Pairing two helices with a lysine-rich, tryptophan-bearing strand surface

Here is the chemical problem. The target is a YD repeat-containing protein from an unclassified Prevotella, and the sequence shown may be only one domain of it. The site is built mostly from strands and the loops between them. It offers an aromatic patch around Trp34, a run of small polar and aliphatic residues from Ile45 to Ala49, and positive charge at Arg21, Lys43, Lys44, Lys73 and Lys80. A binder has to cover the greasy parts, answer the charges, and satisfy polar groups such as His36 and the serines, all at once.

Structures and binding effects alike are computed here; nothing has been measured.

Target sequence: MRKVVFSILLLMSLSANAQQRQISYVETSSSGSWYHVYDTNGKKITTLAQQSVGELIGWSAEIIVTKSGSWYKILDPQGKTLKTMSEQTLGTVISVSGNTFTSRSGNWISIYDKTGRKISSRPAN

The binder is a 64-residue minibinder. Its first helix runs along Ser52, Thr47 and Lys44 of the target, and its second helix lies over Trp34 and His36.

Starting binder sequence: MSEEEMQAYFDEFNEMMIEYMERAEAAGRGGPQTPEEEAEEDREFDRMFAAFLAKMEARARRAQ

The predicted pose of the binder on its target:
Amino acid sequence: MRKVVFSILLLMSLSANAQQRQISYVETSSSGSWYHVYDTNGKKITTLAQQSVGELIGWSAEIIVTKSGSWYKILDPQGKTLKTMSEQTLGTVISVSGNTFTSRSGNWISIYDKTGRKISSRPAN
Amino acid sequence: MSEEEMQAYFDEFNEMMIEYMERAEAAGRGGPQTPEEEAEEDREFDRMFAAFLAKMEARARRAQ
């Protein structure tokens, strides 16, 4: 019983670590048409079309935020869209950190999680 | 075409890119690249995107 539980926990730990990819940096191609997303081993995770996702607003180890027209997109490191949110809802995204991003709309500053849920807000002054 | 419909088409292309990169990784082609290899790959991506745009335009014409 105890030996089997130890082996299962070890296997689950190794599997979880092997599946997690984190962004080390995002680089715009020389033409400007592509964003190359690299992991912490220097390996390319994905490439995003600028025409598809729009302007690169910011990124963290966990998420990428872009804006095309009036729409923000929150992407995971593989480039999968986690959430699309309107500029009317968010205002201006001013920072991206960890699994959250921060926006300013009028006199309010709000922090959202990567699924677009508002987790805090406060007056700007 | 509405901005929402256009974004849905571009999300489709993004999903195609995810699948492409996953297949490249499985085939052992996801490792470090020289600048020339990266430029060649970007030219291939340009061709893929152009083909996707043609497909998107054809679907839009049929929906009219």

Each variant is compared with the best design so far, so it is worth pausing after each substitution to guess the result.

The first variant carries two substitutions, E3A and D42H. Binder Glu3, in helix 1, hydrogen-bonds to target Ser70 and packs against Trp71. Binder Asp42, in helix 2, packs on Trp34 and hydrogen-bonds to His36. Computed binding goes down sharply, and the starting design stays in place. The model settles on no reliable placement for either new side chain. Both changes remove a negative charge, which may matter, but the pair can't be separated.

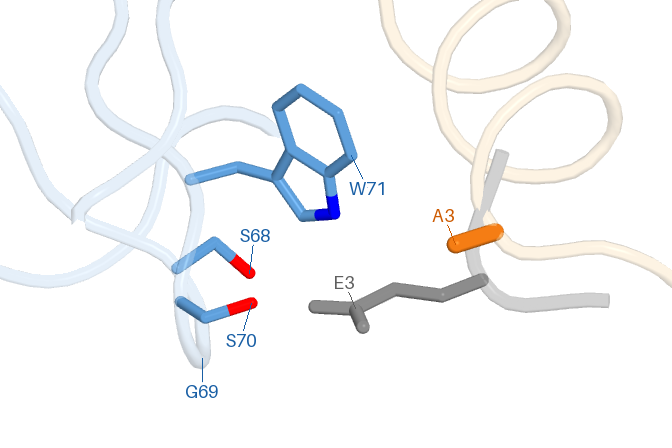
E3A in close-up, with the old side chain gray, the new one orange, and target residues Ser68, Gly69, Ser70 and Trp71 blue. These views use one predicted model apiece and draw its polar contacts as dashes; the description keeps to bonds found in a majority of the models.

The next variant is M21N. Binder Met21 sits in helix 1 and packs on target Lys44 and Thr46. The variant is a far better predicted binder, and M21N is carried forward. Asn21 hydrogen-bonds to Thr46 while still packing on it. A polar side chain probably suits this threonine better than methionine does. Elsewhere, binder Phe10 now also packs on Gln51, and binder Glu25 adds a salt bridge with Arg21.

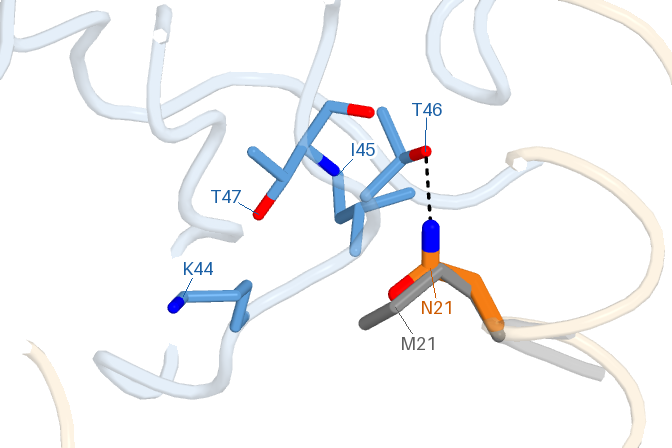
M21N beside target residues Lys44, Ile45, Thr46 and Thr47.

Now two substitutions in helix 2, E38H and F45Y. Binder Glu38 has a salt bridge with target Lys44, hydrogen bonds to His36 and Tyr38, and packing on His36, though it also lies near the like-charged Glu27. Binder Phe45 packs on Trp34 and Thr47. Together the changes are predicted to be severely damaging, and neither is kept. No trustworthy pose emerges, so there are no new contacts to read. Losing the negative charge facing Lys44 is a plausible part of the problem, but the tyrosine may share the blame.

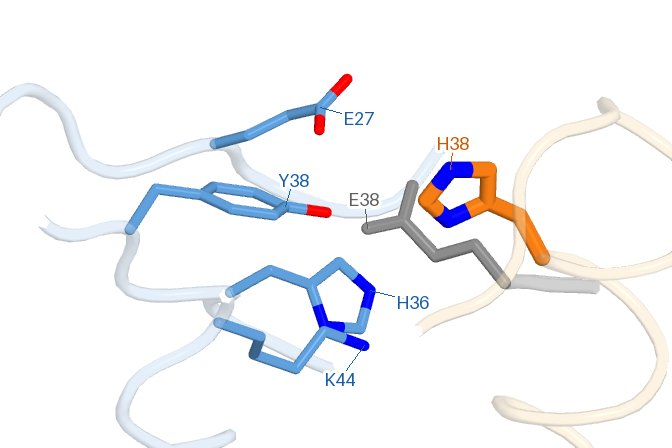
E38H beside target residues Glu27, His36, Tyr38 and Lys44.

A subtler change follows: I18L. Binder Ile18, in helix 1, packs on target Gly79 and Lys80. This variant ranks worse, and isoleucine stays. Leu18 packs on Gln78 instead. Other binder residues pick up contacts, including one from Asp11 to Thr81, yet these don't make up the difference. The two side chains are equal in size and greasiness, so the likely issue is shape: the differently branched leucine seems to miss the spot that isoleucine fills.

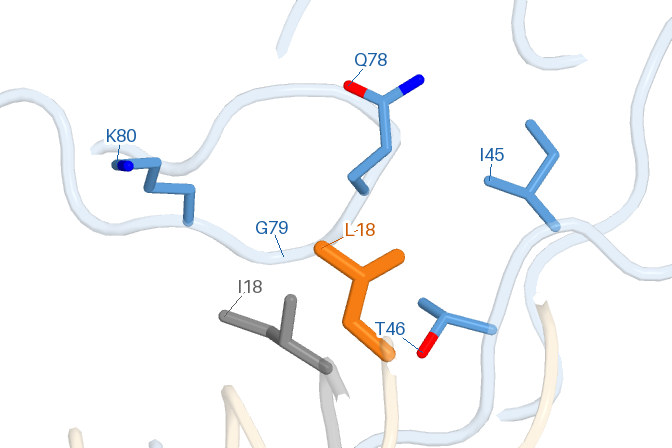
I18L beside target residues Ile45, Thr46, Gln78, Gly79 and Lys80.

We return to position 21 with N21Y. In the best design so far, binder Asn21 hydrogen-bonds to target Thr46 and packs on it. Computed binding goes up, and the tyrosine is carried forward. Tyr21 packs on Lys44, Ile45, Thr46 and Thr47, and hydrogen-bonds to Thr47. A large aromatic ring with a polar hydroxyl can probably cover this mixed stretch while still meeting its polarity.

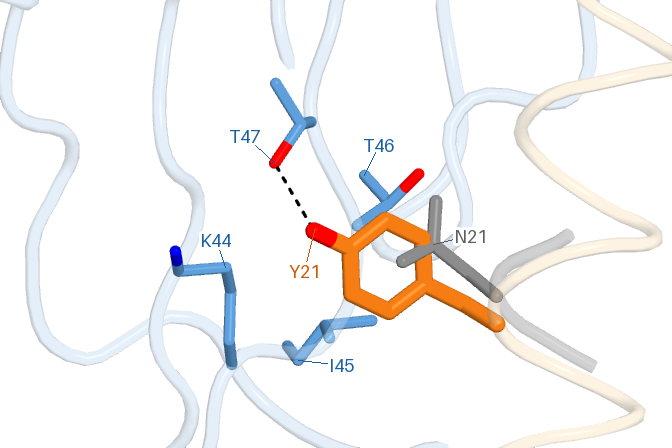
N21Y beside target residues Lys44, Ile45, Thr46 and Thr47.

Next comes D11P. Binder Asp11, in helix 1, forms a salt bridge with target Lys73. The substitution is expected to hurt badly, and the aspartate stays. The predicted complex loses its confident pose. Proline carries no charge to pair with Lys73, and it is also a poor fit inside a helix; either could account for the drop, and this one variant can't tell them apart.

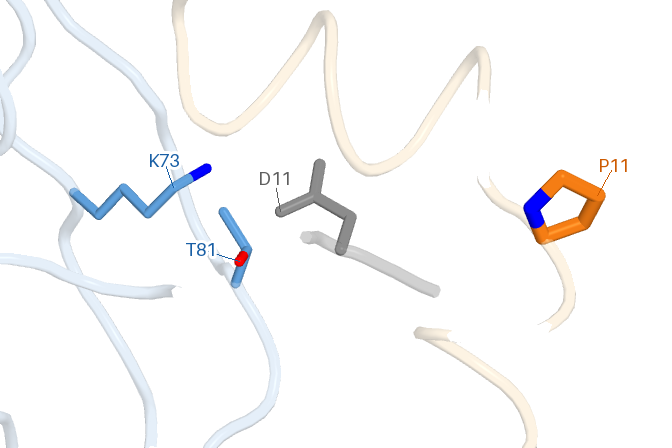
D11P, laid onto the earlier design's pose, beside target residues Lys73 and Thr81.

The following variant is G30E, in the loop between the helices. Binder Gly30 lies close to target Lys43 and Lys44 but makes little contact with them. The change is predicted to be tolerated, with binding essentially unmoved, and the best design so far keeps its glycine. Glu30 finds no lasting partner on the target, so extra negative charge near lysines is apparently not enough by itself. Two contacts elsewhere also disappear, Glu25 with Arg21 and Gln33 with Lys44, and the contacts don't explain why the ranking holds steady.

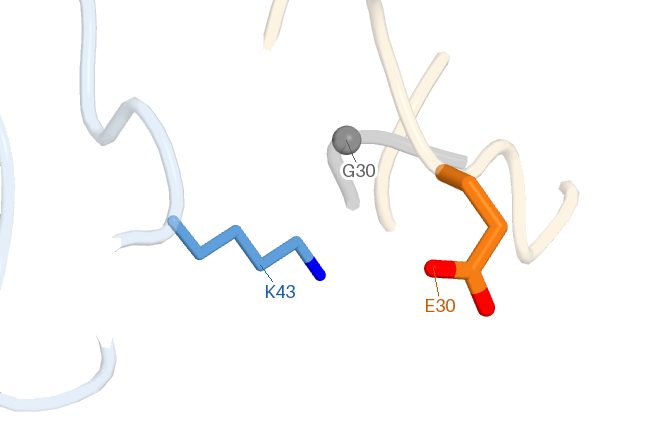
G30E beside target residue Lys43.

Helix 2 again, with E41H. Binder Glu41 forms a salt bridge with target Lys44. The variant is a far poorer predicted binder, so glutamate remains. His41 makes no stable contact with the target. The simplest reading is charge: histidine, mostly neutral at ordinary pH, is a weak replacement for a glutamate facing a lysine.

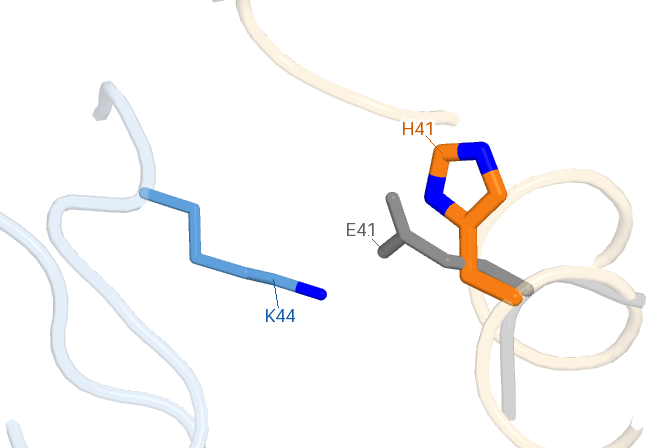
E41H beside target residue Lys44.

Then F45D, at a position seen earlier only in a pair. Binder Phe45 packs on target Trp34 and Thr47. Computed binding falls a long way, and phenylalanine stays. Asp45 still touches Trp34 but no longer Thr47. Nearby, Glu38 loses its salt bridge with Lys44 and Asp42 its packing on Trp34. A small charged group is probably a poor substitute for an aromatic ring against tryptophan.

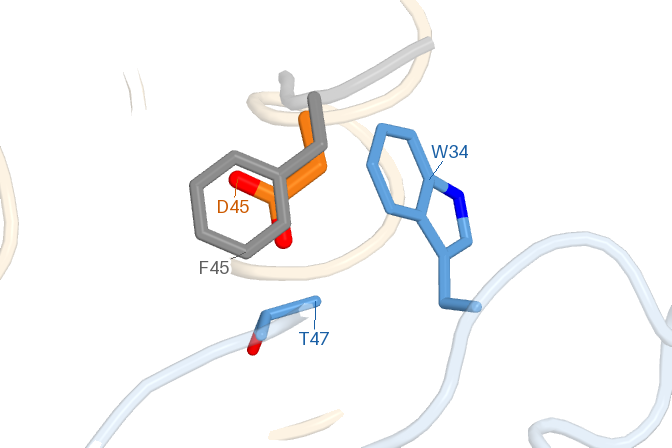
F45D beside target residues Trp34 and Thr47.

On helix 1, the next substitution is F13E. Binder Phe13 packs on target Trp34 and Ala49. This one ranks much worse and is not kept. No dependable pose is predicted for the variant. Placing a charge where a greasy ring meets tryptophan and alanine likely costs a good deal, with nothing of opposite charge among those contacts to repay it.

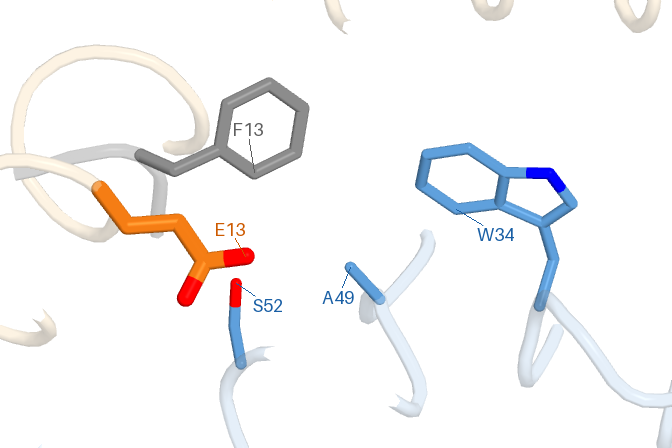
F13E, laid onto the earlier design's pose, beside target residues Trp34, Ala49 and Ser52.

Position 21 comes up once more, now as Y21E. Binder Tyr21 packs on target residues Lys44 through Thr47 and hydrogen-bonds to Thr47. The substitution is predicted to be damaging, and tyrosine holds its place. Glu21 packs only on Thr46, and it forms no salt bridge with Lys44 despite the opposite charge. Several small contacts appear elsewhere, but the broad cover of the ring is gone, which probably matters more.

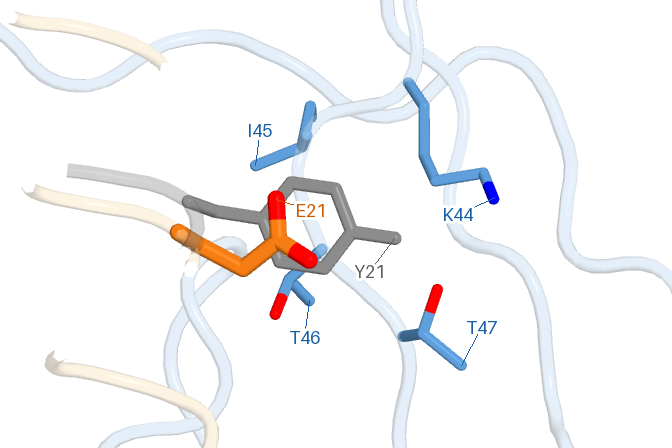
Y21E beside target residues Lys44, Ile45, Thr46 and Thr47.

A double variant now, F10L with F49M. Binder Phe10, in helix 1, packs on target Ser52; binder Phe49, in helix 2, packs on Trp34 and Gln51. The pair is predicted to be advantageous, and both substitutions are carried forward. Leu10 packs on Gln51 and Ser52, and its backbone hydrogen-bonds to Ser52. Met49 keeps Gln51 but gives up Trp34. Binder Gln7 gains a hydrogen bond to the backbone of Ser52, and Glu22 a salt bridge with Lys80. Smaller or more flexible side chains may let the helices settle better here, though the credit belongs to the pair.

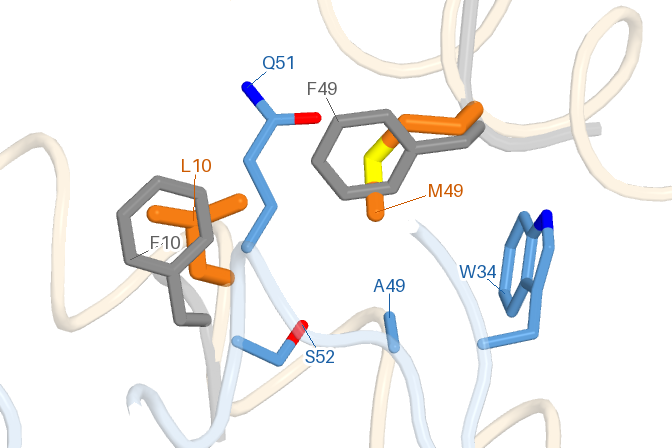
F49M and F10L beside target residues Trp34, Ala49, Gln51 and Ser52.

Next is F45L, a gentler change at a familiar position. Binder Phe45 packs on target Trp34 and Thr47. The variant is a poorer predicted binder, and phenylalanine stays again. Leu45 touches the same two residues, so the loss is not one of contact partners at this position. Leucine is greasy but lacks the aromatic ring, which probably makes it a weaker match for Trp34. Glu38 also loses its contacts with His36.

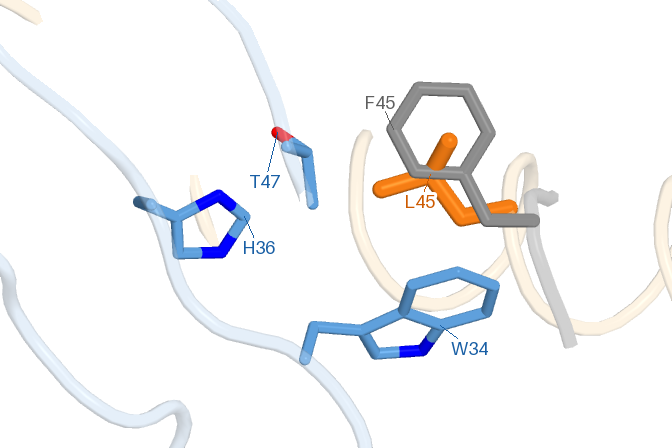
F45L beside target residues Trp34, His36 and Thr47.

The next substitution, E25L, trades charge for grease. Binder Glu25, in helix 1, forms salt bridges with target Arg21 and Lys43. The ranking barely moves, and the best design so far keeps glutamate. Leu25 packs on Arg21, Lys43 and Ile45. Hydrophobic contact, including the long carbon chains of the basic residues, may roughly offset the lost charge pairing.

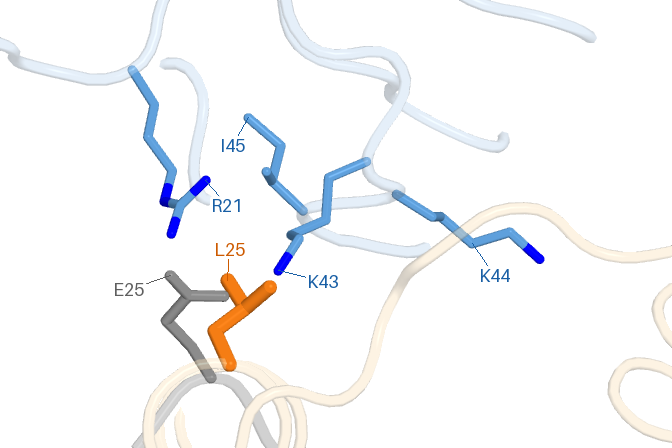
E25L beside target residues Arg21, Lys43, Lys44 and Ile45.

Back to position 10, with L10Y. Binder Leu10 packs on target Gln51 and Ser52, and its backbone hydrogen-bonds to Ser52. Computed binding goes down, so leucine stays. Tyr10 packs on the same two residues and gains a hydrogen bond to Gln51, but the backbone bond to Ser52 is lost. The bulkier ring possibly sits less comfortably here.

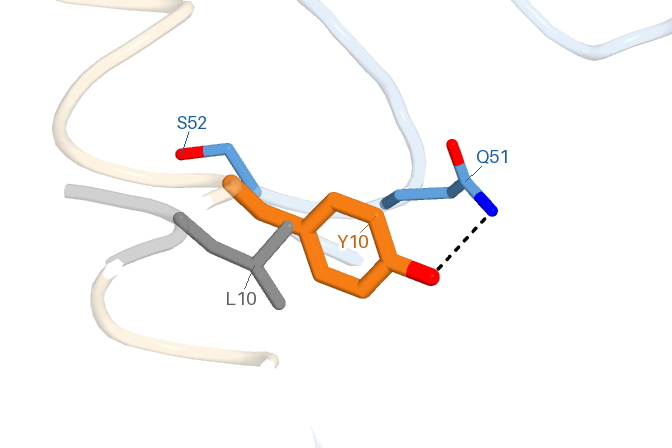
L10Y beside target residues Gln51 and Ser52.

Two substitutions come together next, Q7D and L53V. Binder Gln7, in helix 1, hydrogen-bonds to the backbone of target Ser52, while binder Leu53, in helix 2, only grazes Gln51. The pair ranks worse, and neither is kept. Asp7 holds no steady contact with the target; Val53 grazes Gln51 much as before. The shorter aspartate may fail to reach Ser52, but the two effects aren't separated.

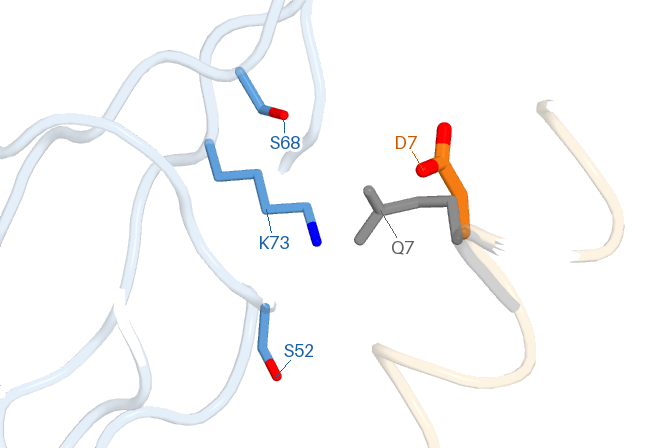
Q7D beside target residues Ser52, Ser68 and Lys73.

Another pair, both in helix 1: N14Q and M17S. Binder Asn14 hydrogen-bonds to the backbone of target Gly79, and binder Met17 packs on Thr47. Together they are expected to hurt binding badly, and both are dropped. Gln14 now bonds to Thr46 and packs on Leu48, while Ser17 hydrogen-bonds to Thr46 and to the backbone of Thr47. So hydrogen bonds are gained, yet the prediction falls. Serine's small size, with the loss of methionine's greasy bulk, could be one cause.

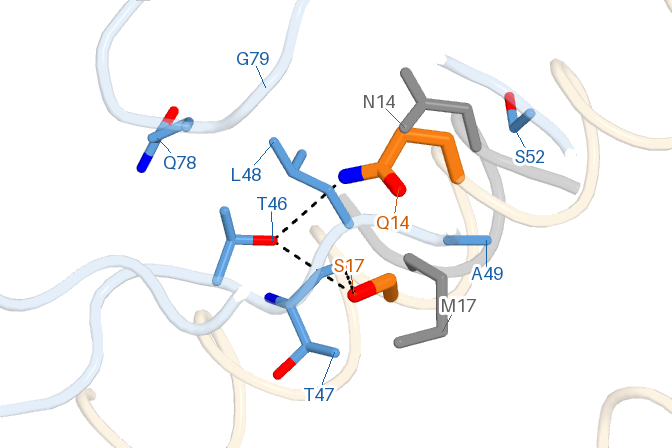
N14Q and M17S beside target residues Thr46, Thr47, Leu48, Ala49, Ser52, Gln78 and Gly79.

Position 49 returns on its own, as M49L. Binder Met49 packs on target Gln51. Predicted binding is practically unchanged, and methionine stays. Leu49 packs on Trp34 instead of Gln51. Two greasy side chains of similar size seem interchangeable here.

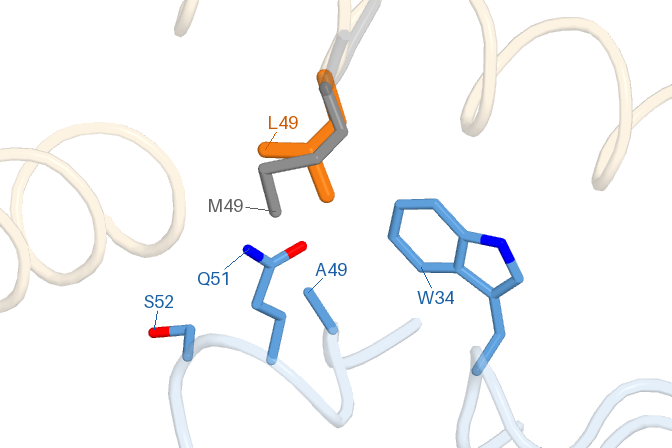
M49L beside target residues Trp34, Ala49, Gln51 and Ser52.

Then D42E, which keeps the charge and lengthens the side chain. Binder Asp42 packs on target Trp34 and hydrogen-bonds to His36. The variant ranks far worse, and aspartate stays. Glu42 still packs on Trp34 but hydrogen-bonds to Ser29 and Ser31 rather than His36, and neighboring Glu38 loses His36 too. The added length probably disturbs this arrangement, so charge alone doesn't satisfy the position.

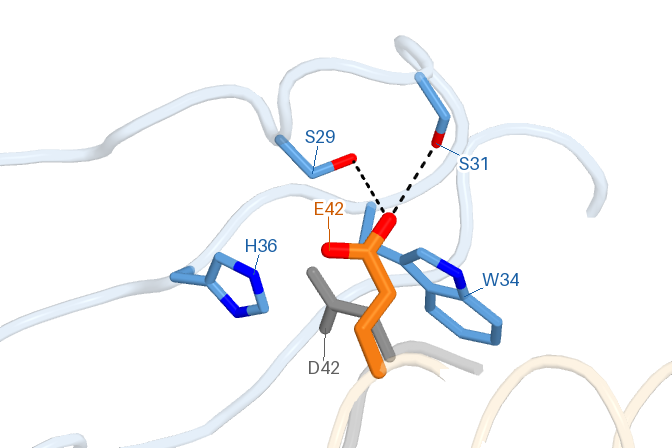
D42E beside target residues Ser29, Ser31, Trp34 and His36.

That closes the series. The overall best is the design carrying M21Y, F10L and F49M relative to the start, and it is a far better predicted binder than the starting design.

Final binder sequence: MSEEEMQAYLDEFNEMMIEYYERAEAAGRGGPQTPEEEAEEDREFDRMMAAFLAKMEARARRAQ

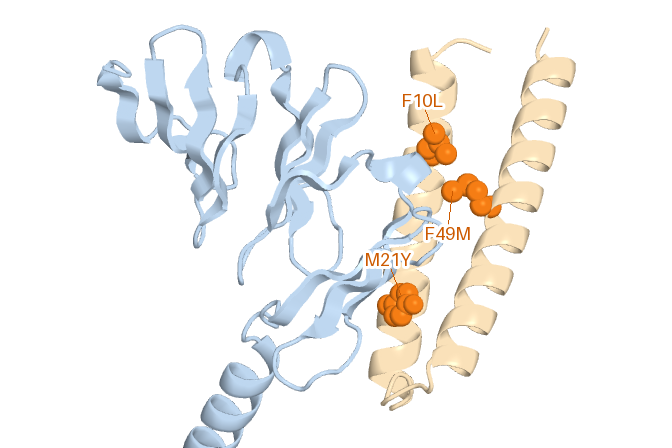
The whole final complex, with the target pale blue, the binder pale orange, and side chains that differ from the start shown as orange spheres.

So what does this target want from a binder? Around Trp34, the predictions favor aromatic rings. Phe45 outranks both leucine and aspartate, and Phe13 should not become a glutamate. Over the stretch from Lys44 to Thr47, position 21 favors a broad side chain that also has a polar group: tyrosine outranks asparagine, which outranks methionine, and glutamate falls short of tyrosine.

For the basic residues, acids at the right positions matter. Glu41 facing Lys44 is best kept, and so is Asp11 facing Lys73, at least against proline. Glu38 likely belongs with them, though it was changed only alongside Phe45. Asp42 wants its exact length as well as its charge. Yet negative charge is no cure-all: it brings nothing at position 30, and at position 25 leucine does about as well as glutamate.

At the Ser52 end, leucine is favored over tyrosine at position 10, and methionine and leucine look equivalent at 49; whether F10L or F49M brought the earlier gain remains open. Near Gly79 and Lys80, isoleucine at 18 is favored over leucine. Gln7, Asn14 and Met17 are sensible to keep, with the caution that each was altered only as part of a pair.

What to avoid, then, is charge against the tryptophan patch, neutral replacements for the acids that face Lys44, and the assumption that a new hydrogen bond always pays for lost packing.